A tryptophan on one of the target's strands is our landmark today. Near it runs a loop carrying a proline and a leucine, and the helices that complete the site are dotted with glutamates. The target is a DUF302 domain-containing protein from Gammaproteobacteria, and our binder is a nanobody.

Here is the target: MNLPKPGKGAFFLTALLLSTLVLPASPGWTQTLPKPEVVGSSWVYKTQGLYHNVRDDLVQAIQDEGLVISYTAHLASMLRRTADATGAKKQVYENAESLLFCSAELTYELTLSNPHNITLCPYSISIYTLSETPDTVNLSIRAPELEQADYAAVHQLLEQIIAGTLSW

And here is the starting nanobody: QVQLQESGGGLVQAGGSLRLSCAASGSTSSILAMGWYRQAPGKEREQVAGITSFGSTLYADSVKGRFTISRDNDTVYLQMNSLKPEDTAVYYCAAAAPIPGSRYVAKEYWGQGTQVTVSS

The predicted pose of the binder on its target:
């Protein structure tokens, strides 16, 4: 009894197995990341780590989207510098910054559709540590207004950047 | 183009439960977010719950702890527990998805609505 040569049969079986193995495991419009804590007008994503390491990961994630950070608001240092003038008695943050950026392509399309969408730019992600929990790094964005469909694309970009930050 | 079809509405006694379903069809891979809105007679339409493409959820304060939005592929569900007469409304499924020819400019797509009536 002559056994068939394995190359022909293995090729067909390999092709079928490769087809089943390479099928996407997840739907194309869904990705997972830790669920945010919803606090008032903010969605807050938390991670454990050193502030500057998470901040560097955030900057890299923004740059990986082909975006340029146009401005950084240094909120913790501003609050420290103004504490005497405002009568502030507590230091809320150990570190706190807001990174502001735009996508030229996204902004062009949104403003072509409706020129008053200019108010959606710049986008921002805030990164901060509370004085009480300095090893917990918070990444936050404003809560979305899902009734405004143009904002949904901005919100998806923001969640994509946060997911990229937390995947390091 | 996205089409949305709601189901699961009906009449229920206060304290009861209903589960709404919204089946999306068409260009569903481009959907950015889906959600549920409601409109009671004489009131403005209000958002009840939403879910993003990353699975993040939000709820109106009036339904937190009682309603749960979830998603399975192209179908979004609203589990409504501990129903109250003030939950009586037409419930609409909505989705945000890009318009044809655009990556970023989106439009809201709406279902026809399903009536939920909570009797005392």
């Amino acid at each position: 009894m002559n056994l068939p040569k394995p190359g022909k049969g293995a090729f067909f079986l390999t092709a079928l197995l490769l087809s089943t193995l390479v099928l996407p495991a997840s739907p194309g419009w869904t990705q997972t990341l830790p669920k945010p804590e919803v606090v008032g007008s903010s969605w807050v994503y938390k991670t454990q780590g050193l502030y500057h390491n998470v901040r560097d990961d955030l900057v890299q994630a923004i740059q990986d989207e082909g975006l340029v950070i146009s401005y950084t608001a240094h909120l913790a240092s501003m609050l420290r510098r103004t504490a005497d003038a405002t009568g502030a008695k507590k230091q809320v943050y150990e570190n706190a910054e807001s990174l502001l950026f735009c996508s030229a392509e996204l902004t062009y399309e949104l403003t072509l559709s409706n020129p008053h969408n200019i108010t959606l730019c710049p986008y921002s992600i805030s990164i901060y540590t509370l004085s009480e929990t300095p090893d917990t790094v918070n990444l936050s964005i404003r809560a979305p207004e899902l009734e405004q469909a143009d904002y949904a694309a901005v919100h998806q970009l923001l969640e994509q950047i946060i997911a990229g930050t937390l995947s390091w | 183009q996205v089409q949305l079809q709601e189901s699961g509405g009906g009449l229920v006694q206060a304290g009861g439960s209903l589960r709404l379903s919204c089946a999306a069809s068409g260009s569903t891979s481009s959907i950015l977010a889906m959600g549920w809105y409601r409109q009671a007679p004489g009131k403005e339409r209000e958002q009840v719950a939403g879910i993003t493409s990353f699975g993040s959820t939000l709820y109106a304060d009036s339904v937190k702890g009682r309603f749960t939005i979830s998603r399975d592929n192209d179908t979004v569900y609203l589990q409504m527990n501990s129903l109250k007469p003030e939950d009586t409304a037409v419930y609409y499924c909505a989705a945000a998805a890009p318009i044809p020819g655009s990556r970023y400019v989106a439009k809201e797509y709406w279902g026809q609505g399903t009536q939920v009536t909570v009797s005392s």

Every structure and binding effect I describe is computed, and none has been measured. Residues are numbered sequentially along each chain, without an antibody scheme. Each trial mutates the running best, which at first is the starting design.

We begin with Phe54Thr, in the binder's CDR2 loop. The phenylalanine rests against target Gln31, Leu33, Glu159, Gln160 and Ala163. When binding is assessed, the variant is predicted to bind far less strongly than the running best. It has no reliable modelled pose, so I can only infer that threonine is too small to replace the ring.

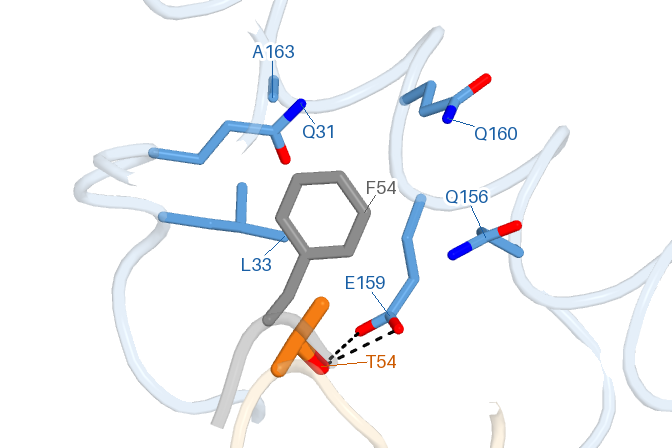
Phe54Thr, with the old side chain gray, the new one orange, and target residues including Leu33, Glu159 and Gln160 blue. Throughout, dashed lines are the polar contacts of just the one model drawn; the discussion ignores those that don't recur across predictions.

Next door, we try Ser53His. This serine touches target Trp29, hydrogen-bonds to Gln156, and pairs its backbone with that of Gln31. With this mutation, predicted binding suffers. The placement of the binder becomes uncertain; perhaps histidine is too bulky for a spot that accommodates a hydroxyl.

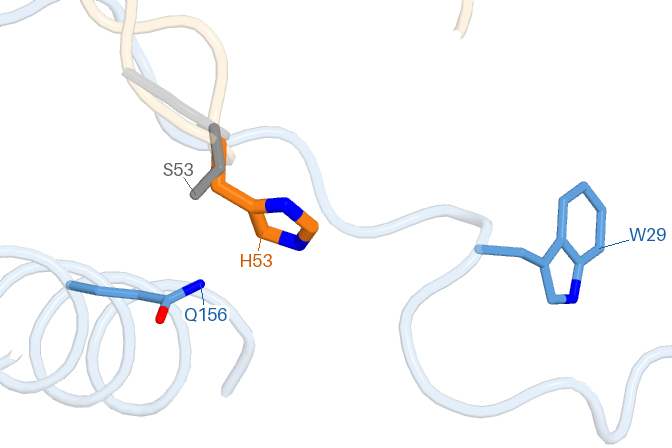
Ser53His beside target Trp29 and Gln156.

Over in CDR3, Arg103Gly replaces an arginine that forms a salt bridge with target Glu105. The modelled interaction loses a great deal of strength against the running best. No dependable structure emerges, but glycine removes the charge and may also loosen the loop.

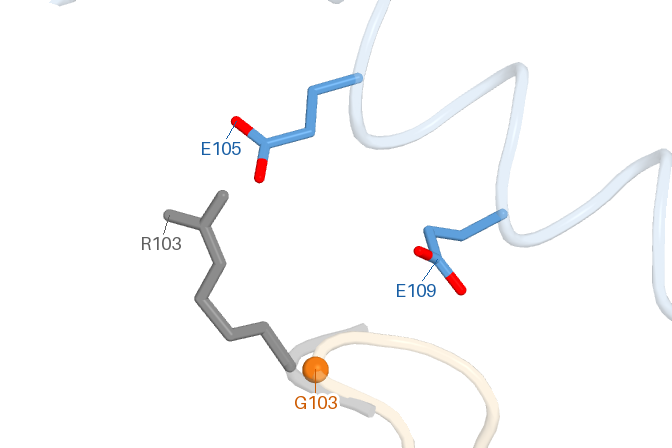
Arg103Gly with target Glu105 and Glu109.

Now consider Gly50Leu in CDR2, where the glycine only grazes target Leu146. This variant is expected to bind the target better, and we carry it forward. The leucine lies against target Trp43, Pro144 and Leu146, apparently filling a hydrophobic gap. Its neighbours adjust too: binder Tyr37 gains contact with target Leu146 as binder Leu58 loses it, and binder Arg45 forms a salt bridge with target Glu147.

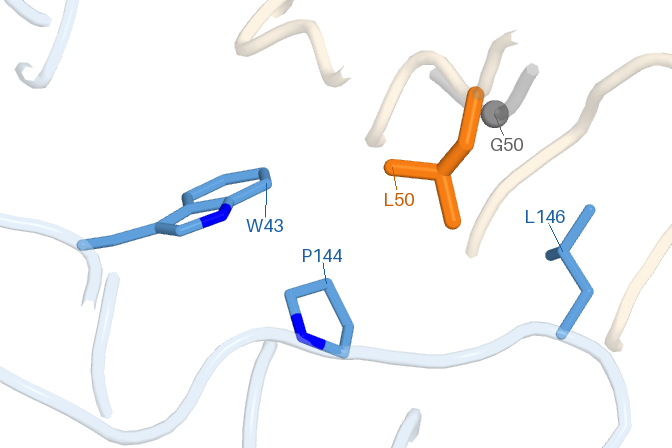
Gly50Leu among target Trp43, Pro144 and Leu146.

Thr52Tyr changes a CDR2 threonine that leans on target Trp43 and hydrogen-bonds to Glu159. Assessed against the running best, the variant is predicted to bind much less strongly. Tyrosine reaches target Trp43, Pro144 and His155, but the bond to Glu159 disappears, and binder Tyr37 loses its hold on target Leu146 and Glu147. The large ring may be nudging the interface out of register.

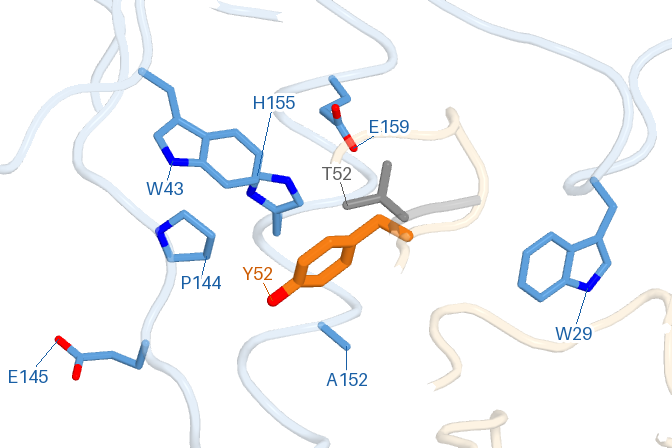
Thr52Tyr with target Trp43, Pro144, His155 and Glu159.

We return to CDR3 for Arg103Phe. In the running best, this arginine makes salt bridges with target Glu105 and Glu109. Here, computed binding suffers. Phenylalanine hardly reaches Glu109, which suggests that an uncharged ring has little to offer this acidic patch.

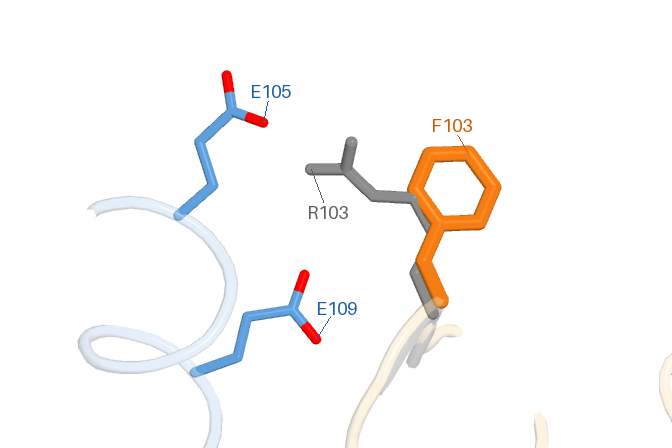
Arg103Phe beside target Glu105 and Glu109.

The next trial combines Phe54Ala, Pro100Glu and Ala106Ser. Binder Phe54 covers target Leu33, Glu159 and Gln160. In CDR3, Pro100 has no lasting contact, while Ala106 touches target Ala149 and hydrogen-bonds through its backbone to Asp150. The predicted interaction loses strength against the running best. Ser106 preserves the alanine's contacts, Glu100 finds no steady partner, and Ala54 just brushes target Leu33 and Glu159. The missing ring is a plausible cause, though this trial cannot isolate it.

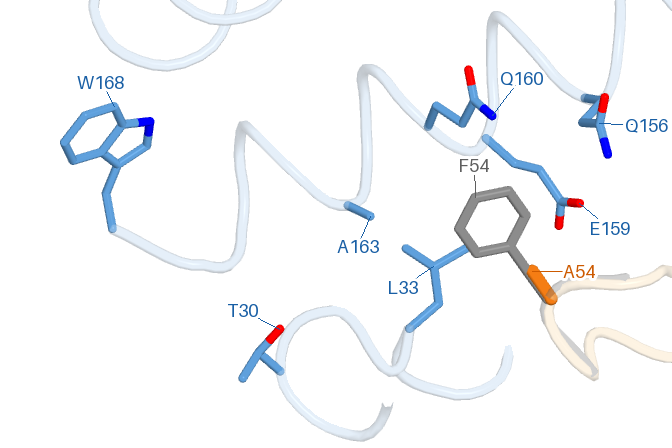
Phe54Ala with target residues including Leu33, Glu159 and Gln160.

What about Tyr104Arg? This CDR3 tyrosine lies across target Glu105, Leu106 and Glu109. The variant is expected to bind the target worse. Arginine still touches Leu106 and Glu109 but leaves Glu105, and binder Arg103 loses its salt bridge to that glutamate. Extra positive charge sounds attractive near acids, yet the ring's shape seems to matter more, perhaps by positioning its neighbour.

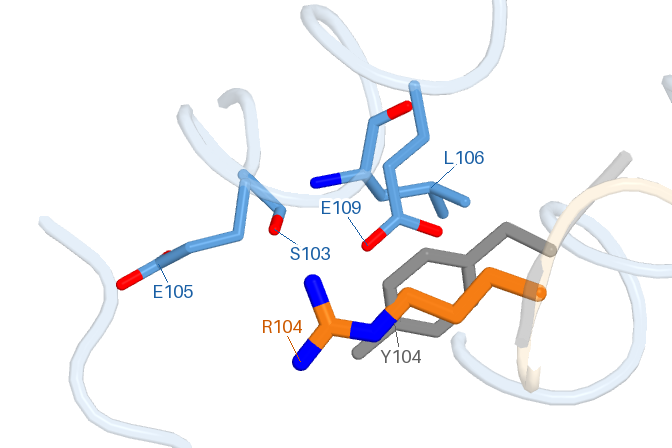
Tyr104Arg with target Glu105, Leu106 and Glu109.

Further along CDR3 comes Glu108Leu, at a glutamate that sits against target Glu147 and Ala149. On assessment, the variant is predicted to bind more strongly than the running best, and takes its place. Leucine contacts target Leu146 and Glu147, although binder Ala96 parts from target Ala149. The likely benefit is that a negative charge beside Glu147 gives way to a nonpolar surface for Leu146.

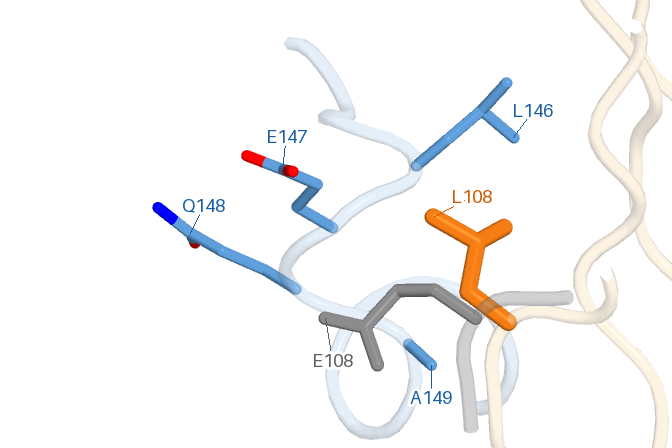
Glu108Leu beside target Leu146, Glu147, Gln148 and Ala149.

In CDR1, we try Ala33Met. The alanine makes only glancing contact with target Trp29 and Leu146. With this mutation, predicted binding improves, so we keep it. Methionine extends to target Pro144, Leu146, Ala152 and His155. Its flexible chain probably fills space between loop and helix, outweighing the loss of the backbone hydrogen bond from binder Ala106 to target Asp150.

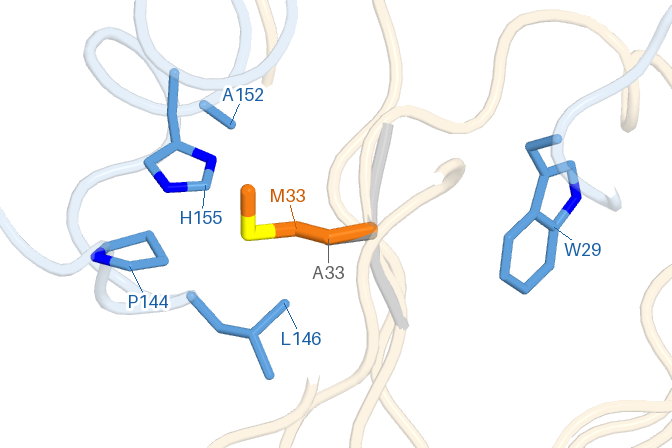
Ala33Met among target Trp29, Pro144, Leu146, Ala152 and His155.

Now take Met34Tyr, Phe54Arg and Val105Met together, one in each CDR. The methionine touches target Trp29; the phenylalanine meets target Leu33, Glu159, Gln160 and Ala163; and the valine meets target Glu109, Leu110 and Ser113. The computed interaction loses much of the running best's strength. Met105 retains the valine's partners, but Tyr34 leaves target Trp29 and merely skims Leu146. Arg54 keeps only target Glu159 and Ala163, also giving up a backbone hydrogen bond to Leu33. Lost packing may explain the drop, but we cannot apportion the blame.

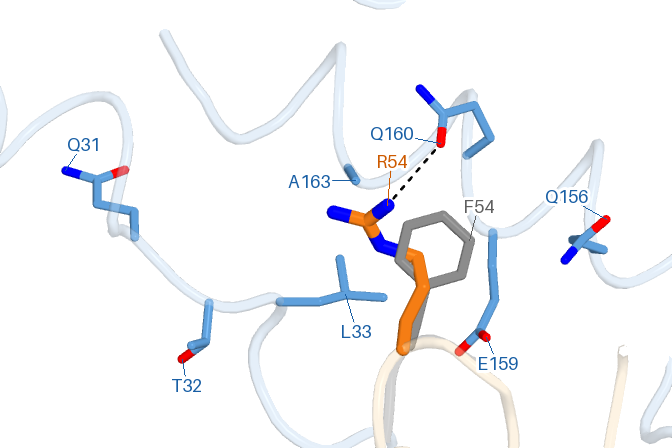
Phe54Arg with target residues including Leu33, Glu159, Gln160 and Ala163.

Another combination is Met33Trp, Ala96Phe and Ala106Phe. Binder Met33 nestles among target Pro144, Leu146, Ala152 and His155. In CDR3, Ala96 lightly touches target Leu146 and Ala152, and Ala106 rests on target Ala149. The variant is expected to bind the target far worse. There is no trustworthy pose to inspect. Together, these large rings may overcrowd the same stretch of target.

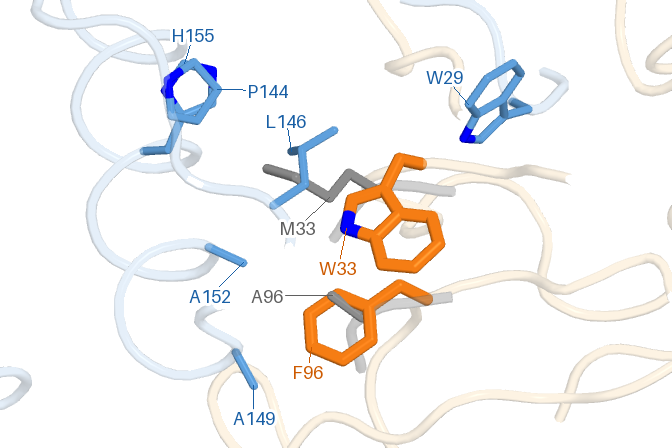
Met33Trp and Ala96Phe with target Pro144, Leu146, Ala149, Ala152 and His155.

Then we have Ile31Pro, Leu58Ala and Pro98Leu. The CDR1 isoleucine touches target Trp29, the CDR2 leucine touches target Val38 and Trp43, and the CDR3 proline has no stable partner. Once assessed, this variant is predicted to bind more strongly than the running best, and all three mutations stay. Ala58 keeps the same partners, while neither Pro31 nor Leu98 consistently meets the target. Binder Leu32 and Phe54 even lose contact with target Gln156 and Ala163, respectively. The contacts do not explain this gain.

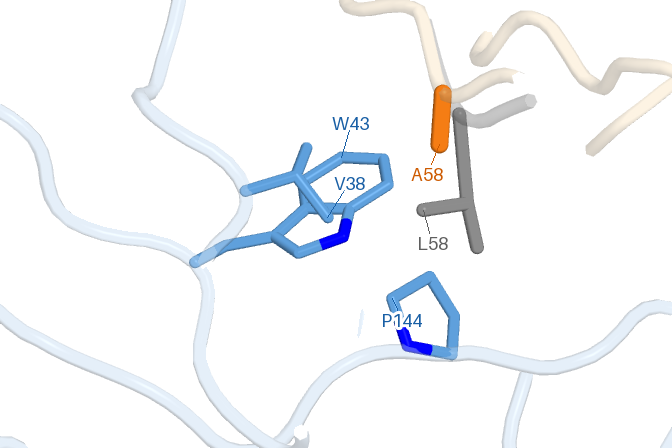
Leu58Ala beside target Val38, Trp43 and Pro144.

Ser56Met alters a CDR2 serine that touches target Pro36 and Trp43 and hydrogen-bonds to Glu159. In this case, modelled binding suffers. Methionine keeps Pro36 and Trp43 and adds target Leu33, but the hydrogen bond goes, as does one from binder Gln47 to the backbone of target Leu146. The added packing apparently does not repay those polar losses.

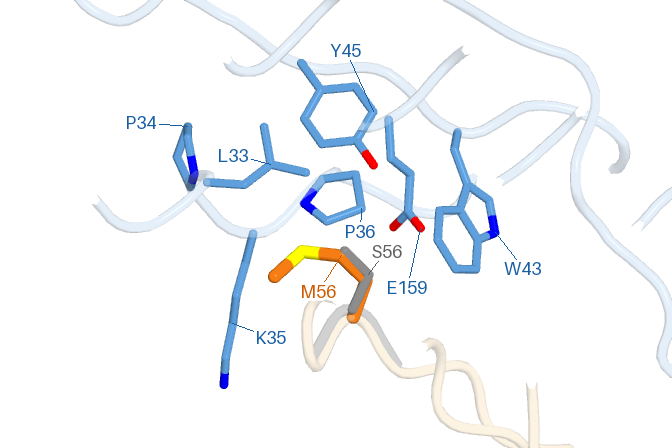
Ser56Met with target Leu33, Pro36, Trp43 and Glu159.

With Arg103Lys, we revisit the arginine paired with target Glu105 and Glu109. The predicted interaction keeps about the strength of the running best, which stays unchanged. Lysine forms a salt bridge with Glu105 and hydrogen-bonds through its backbone to Glu109, while binder Tyr104 gains contact with target Ala153. Set beside glycine and phenylalanine, this suggests that positive charge is what counts here.

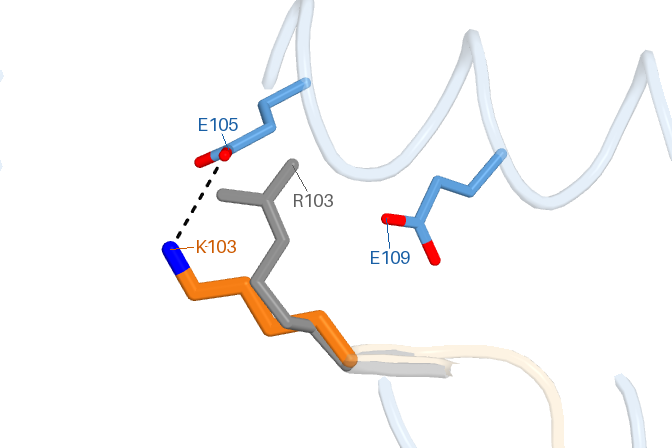
Arg103Lys beside target Glu105 and Glu109.

So the overall best carries Ile31Pro, Ala33Met, Gly50Leu, Leu58Ala, Pro98Leu and Glu108Leu. It is predicted to bind far better than the start, and its interface is modelled with confidence.

Here is its sequence: QVQLQESGGGLVQAGGSLRLSCAASGSTSSPLMMGWYRQAPGKEREQVALITSFGSTAYADSVKGRFTISRDNDTVYLQMNSLKPEDTAVYYCAAAALIPGSRYVAKLYWGQGTQVTVSS

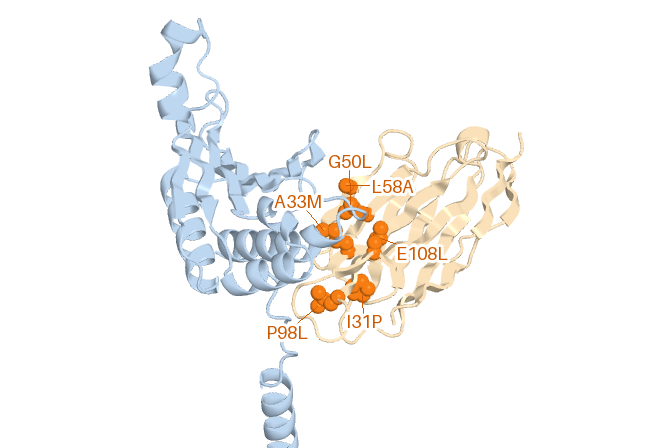
The whole final complex, with the target pale blue, the binder pale orange, and side chains that differ from the start as orange spheres.

What, then, does this target want? The predictions favor nonpolar, nonaromatic side chains around its Leu146: leucine at binder position 50, reaching to target Trp43; methionine at 33, reaching to target Ala152 and His155; and leucine in place of an acid at 108. Binder framework residues Tyr37, Arg45 and Gln47 supply polar contacts to the same target loop.

They also favor keeping small hydroxyl side chains at binder positions 52, 53 and 56, facing target Gln156 and Glu159, with phenylalanine at 54. Opposite target Glu105 and Glu109, they prefer a positive charge at binder position 103 and tyrosine over arginine at 104. Avoid enlarging those small polar residues, stripping away that charge or those rings, or crowding aromatics into binder positions 33, 96 and 106 together. Fill the space around the target's Leu146, and preserve the polar contacts with its glutamates.